The target is the pyrroloquinoline quinone biosynthesis peptide chaperone PqqD from Acidianus.

Target sequence: MSFFNIKNKVKLRKEKNGTVLFDIENEKVYVLNSTAEEIINKIKEGKSLEEIIKELKEEYQDPENKIEDDVRKFIDNLREAGILVDSK

Starting nanobody, numbered sequentially along the chain: QVQLQESGGGLVQAGGSLRLSCAASGSSSFLYRMGWYRQAPGKQRELVAVIERGDTKYADSVKGRFTISRDNAKNTVYLQMDSLRPEDTAVYYCNAEAFGSLVSGYWGQGTQVTVSS

In silico complex, binder last:
């Protein structure tokens, strides 16, 4: 079971063109597409990586089974950027 | 990287039809959303149609005349354009979004559609 937290100095703001993620400490701005926002929201709800993958695979037809790798890559990118940290 | 290739544009008389195609290649990610935008000379690029999760959305100006569809196995999106009008004249761009991305949006180079009266 893999759980993550968003660091306190990271802020999200809904905008016309998507959700903007502000990393105040590193002075970086990211624009999340809707599925990236879904992943972030499920993390904020306290869901495990395995639960997130399962739920998203139920919401989308994924005949080539790409969603798991996409979610893992997205989370790894956020961990490398210092936006997500592992938790219990 | 994802590459998008549009085809099917051309010159057509008002009232006619065209079918645009856009094939996506080079993607290791799930393209969860694909769509069509258009830009007439001197105007801003505008949404024409989008398909996501099998759901479709259309600009008001094209509802009932244009139909978007998608072949997921081929990563190809289509735009059937019926009852064409001179105001539909524009460059039509294919757009795709990859699942779970911090860097949004892939765009094709565009295909010209010209509707003569």

All structures here are computer models, and the effects on binding are predicted from them rather than measured.

## Mutant 1: Y32R+L102I

In the binder's CDR1, Tyr32 hydrogen-bonds to target Ser34 and rests against Thr35 and Tyr60. In CDR3, Leu102 sits against target Tyr30, Phe74 and Leu78. Changing both gives a predicted loss. The mutant has no reliably modelled pose, so either the missing ring or the rebranched side chain could be responsible.

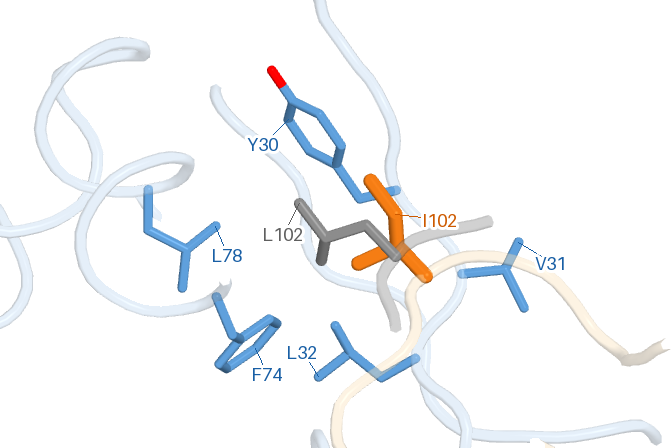
L102I beside target Tyr30, Phe74 and Leu78, with the old side chain gray, the new one orange and target residues blue. In every panel, a dashed line is a polar contact in that particular model; the text counts only contacts that most of the models share.

## Mutant 2: F30R+G100Y

Binder Phe30 in CDR1 lies against target Tyr60, Gln61 and Ile67, with its backbone hydrogen-bonded to Asp70. Gly100 in CDR3 makes a backbone hydrogen bond to target Thr35. The calculation disfavors the pair and finds no convincing placement. Tyrosine may be too bulky for glycine's spot, or arginine a poor substitute for the nonpolar ring.

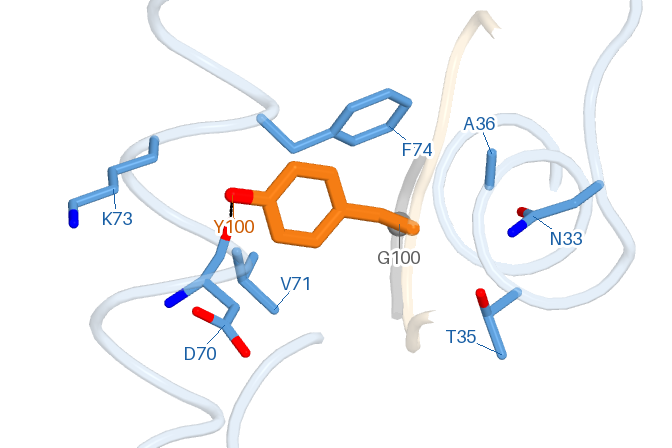
G100Y near target Thr35, Ala36 and Phe74.

## Mutant 3: A98T

Ala98 in CDR3 binds target Asn33 through its backbone. With threonine, predicted affinity is essentially unchanged. The hydrogen bond survives, as a main-chain bond often can, and binder Phe99 picks up target Ile39 and Val71 without evident benefit. The starting sequence remains the best design so far.

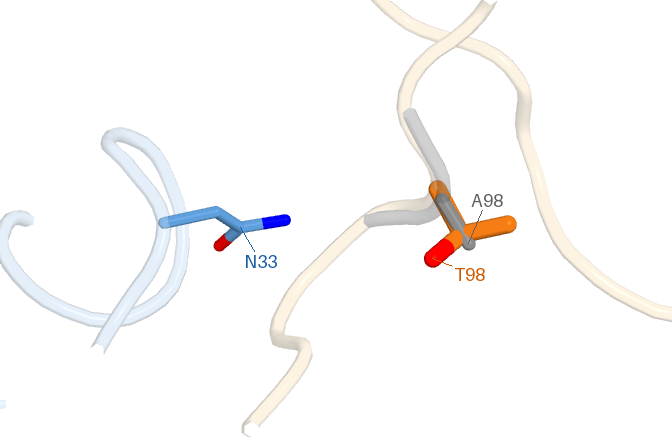
A98T next to target Asn33.

## Mutant 4: S28Q+E97N

Binder Ser28 only grazes target Lys66 and Asp70, and binder Glu97 is just within reach of target Asn33. These mutations are expected to reduce affinity. No dependable pose emerges, and such faint original contacts do not explain the loss.

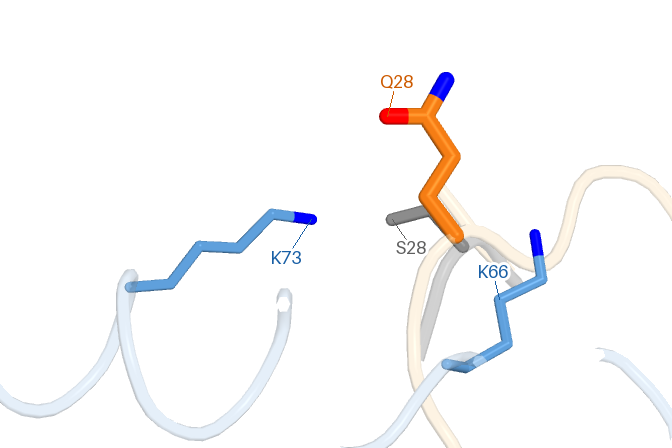
S28Q with target Lys66 and Lys73.

## Mutant 5: F30L+A98Q

Leucine replaces the binder ring lying on target Tyr60, Gln61 and Ile67, while glutamine replaces the alanine whose backbone holds target Asn33. The result is a predicted loss. Reduced aromatic packing and crowding in CDR3 are both plausible, but the modelled complex is too uncertain to tell.

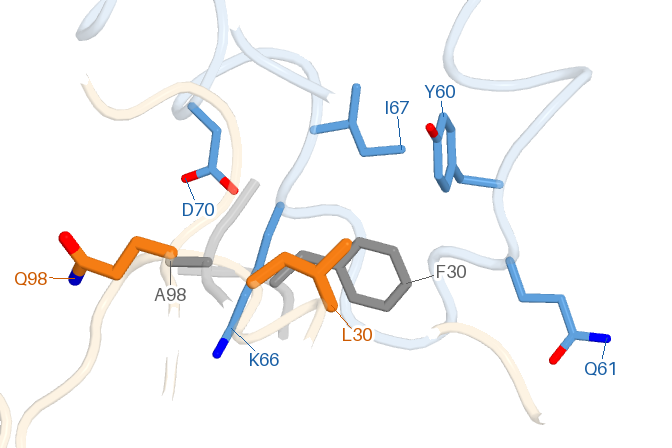
F30L+A98Q with target Tyr60, Gln61, Ile67 and Asp70.

## Mutant 6: G100A+S104P

In CDR3, Gly100 offers only its backbone bond to target Thr35, and Ser104 has no consistent partner. The calculation favors this pair, and both mutations are carried forward.

Ala100 keeps the bond and sets its methyl against target Phe74, while Pro104 makes no lasting contact. Binder Phe30 gains target Lys66 and Phe99 gains Val71, although binder Ser27 and Arg53 lose polar contacts. Both replacements restrict backbone motion and might steady the loop, but neither can be credited alone.

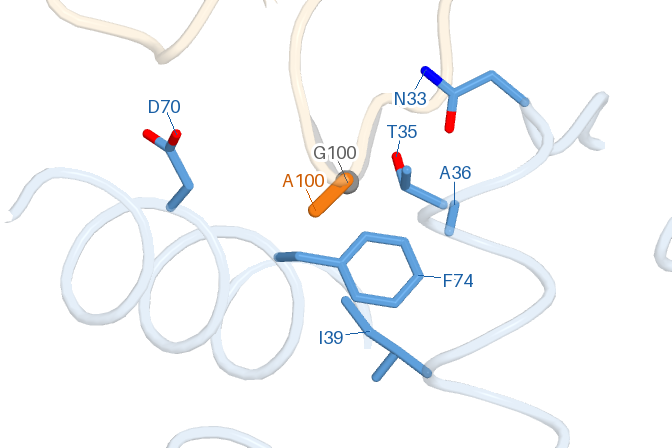
G100A among target Thr35, Ala36 and Phe74.

## Mutant 7: A100L

The binder's new Ala100, bonded to target Thr35 and touching Phe74, becomes leucine. A large predicted loss follows, with no credible pose. Since this is a single mutation, the likely reading is that a methyl fits where CDR3 meets the target's helices, but a leucine side chain does not.

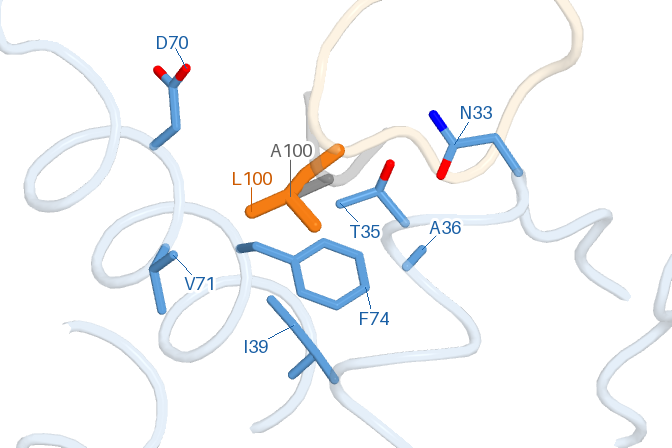
A100L among target Thr35, Ile39 and Phe74.

## Mutant 8: S29A+F99M

Binder Ser29 now only brushes target Lys66 and Asp70, whereas Phe99 nestles among target Thr35, Leu56, Tyr60, Ile67, Asp70 and Val71. This mutant is disfavored by the calculation. Ala29 stays marginal, and Met99 occupies the same pocket without reaching Leu56 or Val71. A thin, flexible chain probably fills this largely nonpolar space less well than a ring, though the mutations are not separated.

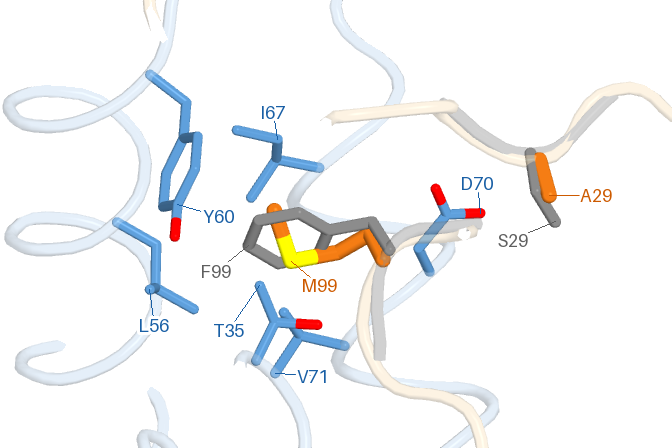
S29A+F99M with target Leu56, Tyr60, Ile67 and Val71.

## Mutant 9: S28L+R53E

Binder Ser28 skims target Lys66. Arg53 in CDR2 leans on target Tyr60 and holds Glu59 by a salt bridge and a hydrogen bond to its backbone. The pair is expected to reduce affinity. Leu28 remains peripheral, and Glu53 contacts target Tyr60 and Gln61 but loses Glu59. Reversing the charge beside an acidic stretch may cost more than the new hydrogen bond to Gln61's backbone returns.

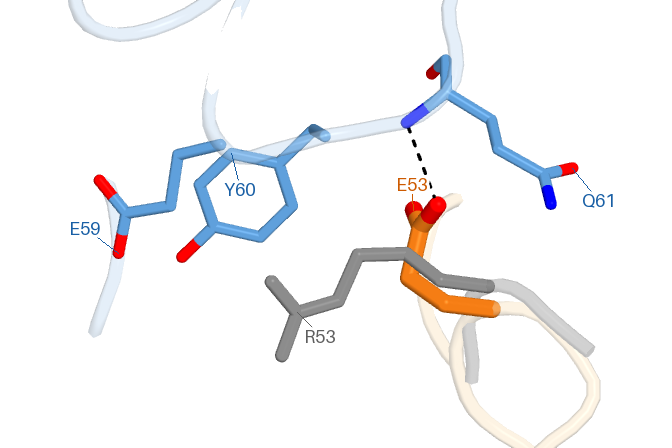
R53E beside target Glu59, Tyr60 and Gln61.

## Mutant 10: R53Y+T56P

Binder Arg53 again starts on target Glu59 and Tyr60, while its CDR2 neighbor Thr56 has no stable contact. Here there is a predicted gain, making this the best design so far.

Tyr53 lies against target Tyr60, Asp62, Lys66 and Ile67 and hydrogen-bonds to Asp70. Binder Asp55 reaches target Gln61, and Glu97 bonds to Asn33. Meanwhile CDR1 gives ground: Phe30 loses target Ile67 and its bond to Asp70, and Tyr32 loses its bond to Ser34. A ring with a polar tip seems suited to this mixed surface, although Pro56, still without a steady partner, may help by shaping the loop.

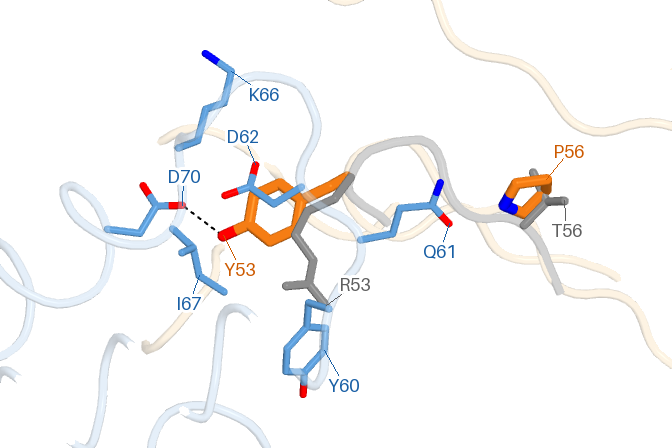
R53Y+T56P near target Tyr60, Asp62, Lys66, Ile67 and Asp70, with the old binder laid onto the new pose.

## Mutant 11: A100G

Binder Ala100, now touching target Ala36 and Phe74, returns to glycine. The reversal is expected to enhance affinity and is kept. The backbone bond to target Thr35 persists, binder Leu102 gains target Ile83, and Pro104 settles on Val31. Binder Tyr53 trades packing on target Tyr60 for Asp70.

Removing the methyl may let CDR3 seat more closely. The gain in mutant 6 may therefore have come from proline, although the background has since changed.

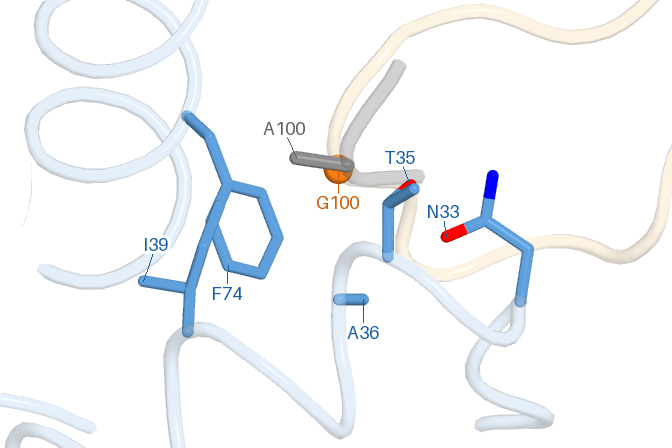
A100G beside target Thr35, Ala36 and Phe74.

## Mutant 12: Y53W+P104A

Binder Tyr53 contacts target Asp62, Lys66 and Ile67 and bonds to Asp70, while Pro104 rests on target Val31. The calculation strongly disfavors replacing them. Trp53 touches target Tyr60, Asp62, Pro63 and Ile67 but gives up Lys66 and Asp70, and Ala104 forms a main-chain bond with Val31. The larger ring probably cannot reproduce tyrosine's fit, though losing proline may also matter.

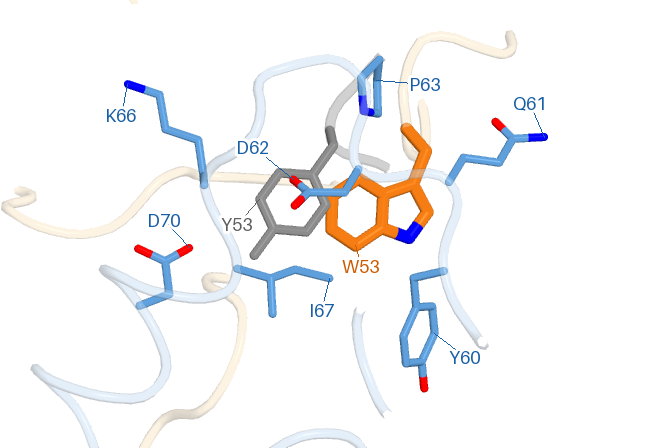
Y53W among target Tyr60, Asp62, Pro63 and Asp70.

## Mutant 13: Y53R+L102I

Binder Tyr53, bonded to target Asp70, reverts to arginine. Isoleucine replaces Leu102, which lies on target Tyr30, Phe74, Leu78 and Ile83. The predicted loss is large. The binder shifts, with Arg53 forming salt bridges to target Glu38 and Glu59, and Ile102 keeping only Tyr30 and Phe74. The new charge pairs apparently cannot make up for the packing lost at the two sites.

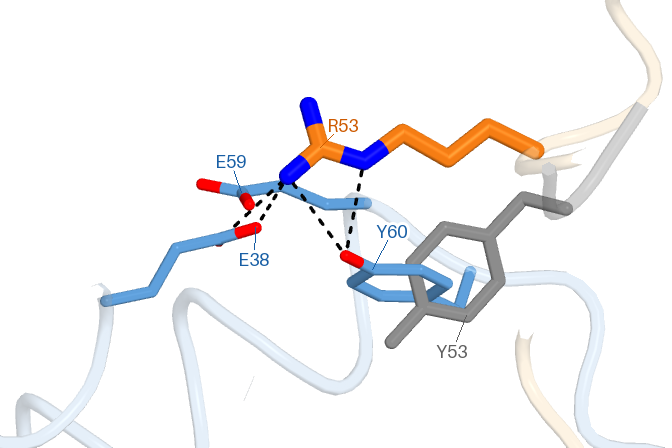
Y53R near target Glu38, Glu59 and Tyr60, with the old binder superimposed on the new pose.

## Mutant 14: S29N+F30Y

In CDR1, Ser29 now scarcely meets target Lys73, and Phe30 lies against Lys66 and Asp70. The calculation sees little difference, so neither mutation is kept. Asn29 makes fuller contact with Lys73, as does the backbone of binder Ser28, while Tyr30 retains only Lys66. These small trades may cancel.

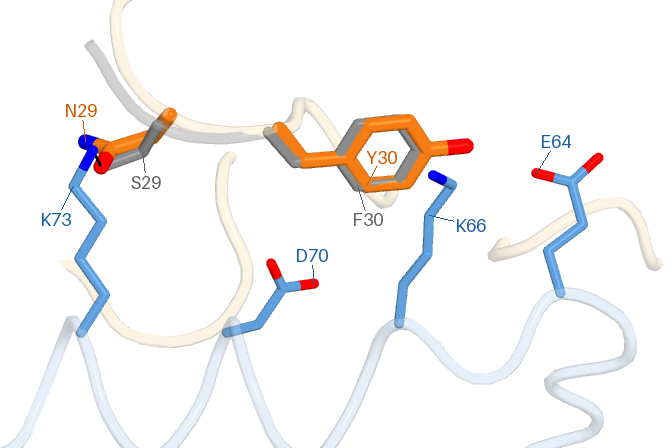
S29N+F30Y with target Lys66, Asp70 and Lys73.

## Mutant 15: Y32Q+G54E

Binder Tyr32 covers target Thr35, and Gly54 in CDR2 passes close to target Gln61 and Pro63. This pair is expected to reduce affinity sharply. Gln32 hardly reaches the target. Glu54 gains a main-chain bond to Gln61 and touches Pro63, but brings its negative charge near target Glu64. CDR3 also loosens, losing the backbone bond from Val103 to target Val31. Repulsion and the missing ring could both contribute.

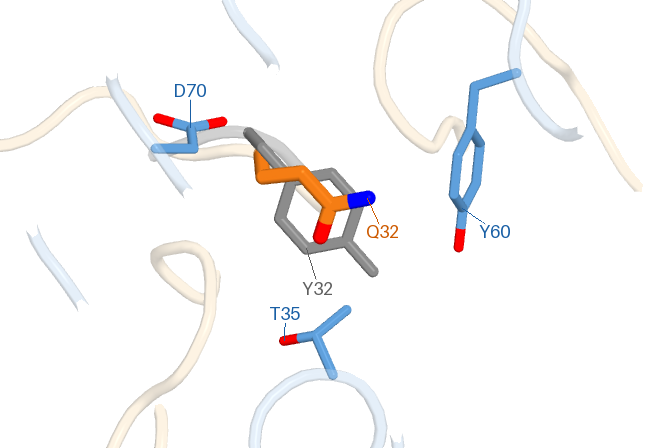
Y32Q with target Thr35, Tyr60 and Asp70.

## Mutant 16: Y53R

This time binder Tyr53, set against target Asp62, Lys66, Ile67 and Asp70, changes alone. The outcome is a large predicted loss. Arg53 merely leans on target Tyr60, binder Asp55 leaves target Gln61, and framework Asn72 loses a hydrogen bond to target Glu64. Because Pro56 is still present, this isolates the value of tyrosine, which appears to position its neighbors too.

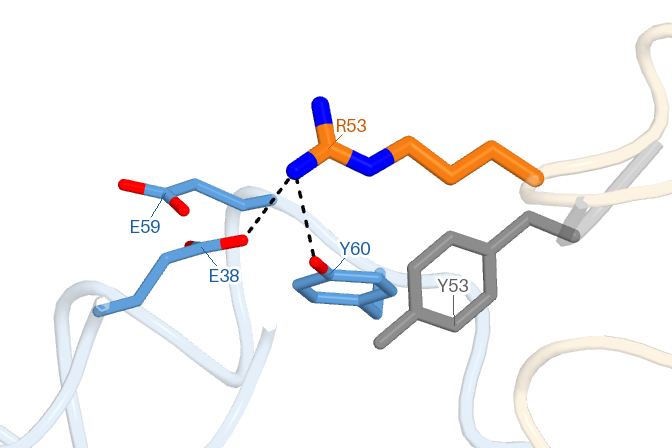
Y53R beside target Glu38, Glu59 and Tyr60, with the old binder overlaid on the new pose.

## Mutant 17: S29R+Y53K

Positive side chains replace binder Ser29, on the fringe of target Lys73, and Tyr53, the partner of target Asp70. The mutant is heavily disfavored by the calculation. In a shifted pose, Arg29 forms a salt bridge with Asp70 and Lys53 forms one with target Glu59. As in mutant 13, matching the target's acidic residues seems a poor exchange for tyrosine's fit.

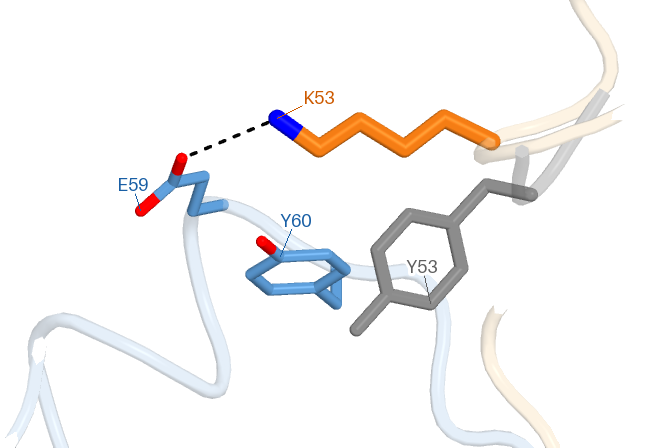
Y53K near target Glu59 and Tyr60, with the old binder placed on the new pose.

## Mutant 18: F30Y+P104G

Binder Phe30 touches target Lys66 and Asp70, and Pro104 touches target Val31. Predicted affinity stays about level, and the mutations are not adopted. Tyr30 keeps both partners, Gly104 swaps packing for a main-chain bond to Val31, and binder Tyr53 loses target Asp62. The new bond may offset the lost packing and rigidity.

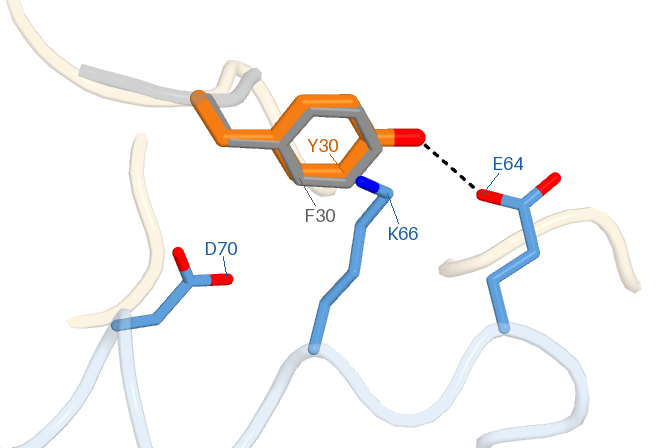
F30Y beside target Glu64, Lys66 and Asp70.

## What the predictions favor

The best design overall is mutant 11, which carries R53Y+T56P+S104P. It shows a large predicted gain over the start, with a confidently modelled interface.

Final sequence: QVQLQESGGGLVQAGGSLRLSCAASGSSSFLYRMGWYRQAPGKQRELVAVIEYGDPKYADSVKGRFTISRDNAKNTVYLQMDSLRPEDTAVYYCNAEAFGSLVPGYWGQGTQVTVSS

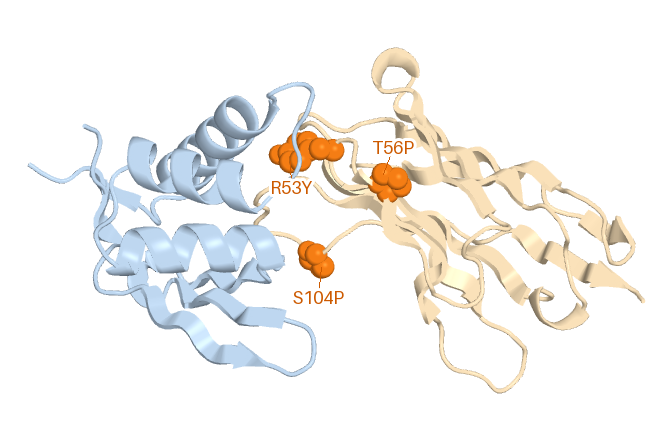
The final complex, with the target pale blue, the binder pale orange and the side chains changed by R53Y+T56P+S104P as orange spheres.

The predictions favor a CDR3 that combines hydrophobic anchors with close backbone contact. Binder Phe99 fills the pocket around target Ile39, Leu56, Tyr60, Ile67 and Val71, and Leu102 covers target Tyr30, Phe74, Leu78 and Ile83. The backbones of binder Ala98, Gly100, Ser101 and Val103 bond to target Asn33, Thr35 and Val31. Binder position 100 should stay small, preferably glycine.

In CDR2, the clearest preference is for Tyr53, with its ring on target Lys66 and Ile67 and a hydrogen bond to Asp70. Aromatic residues at binder positions 30 and 32 also look worth keeping, with either phenylalanine or tyrosine at 30. Pro56 and Pro104 belong to favored pairs, but neither is tested alone.

The calculations argue against bulk at binder position 100 and against trading Tyr53 for a charged residue, even when salt bridges result. On the weaker evidence of paired mutations, they also discourage tryptophan at 53, methionine at 99, isoleucine at 102 and an acidic side chain at 54, near target Glu64.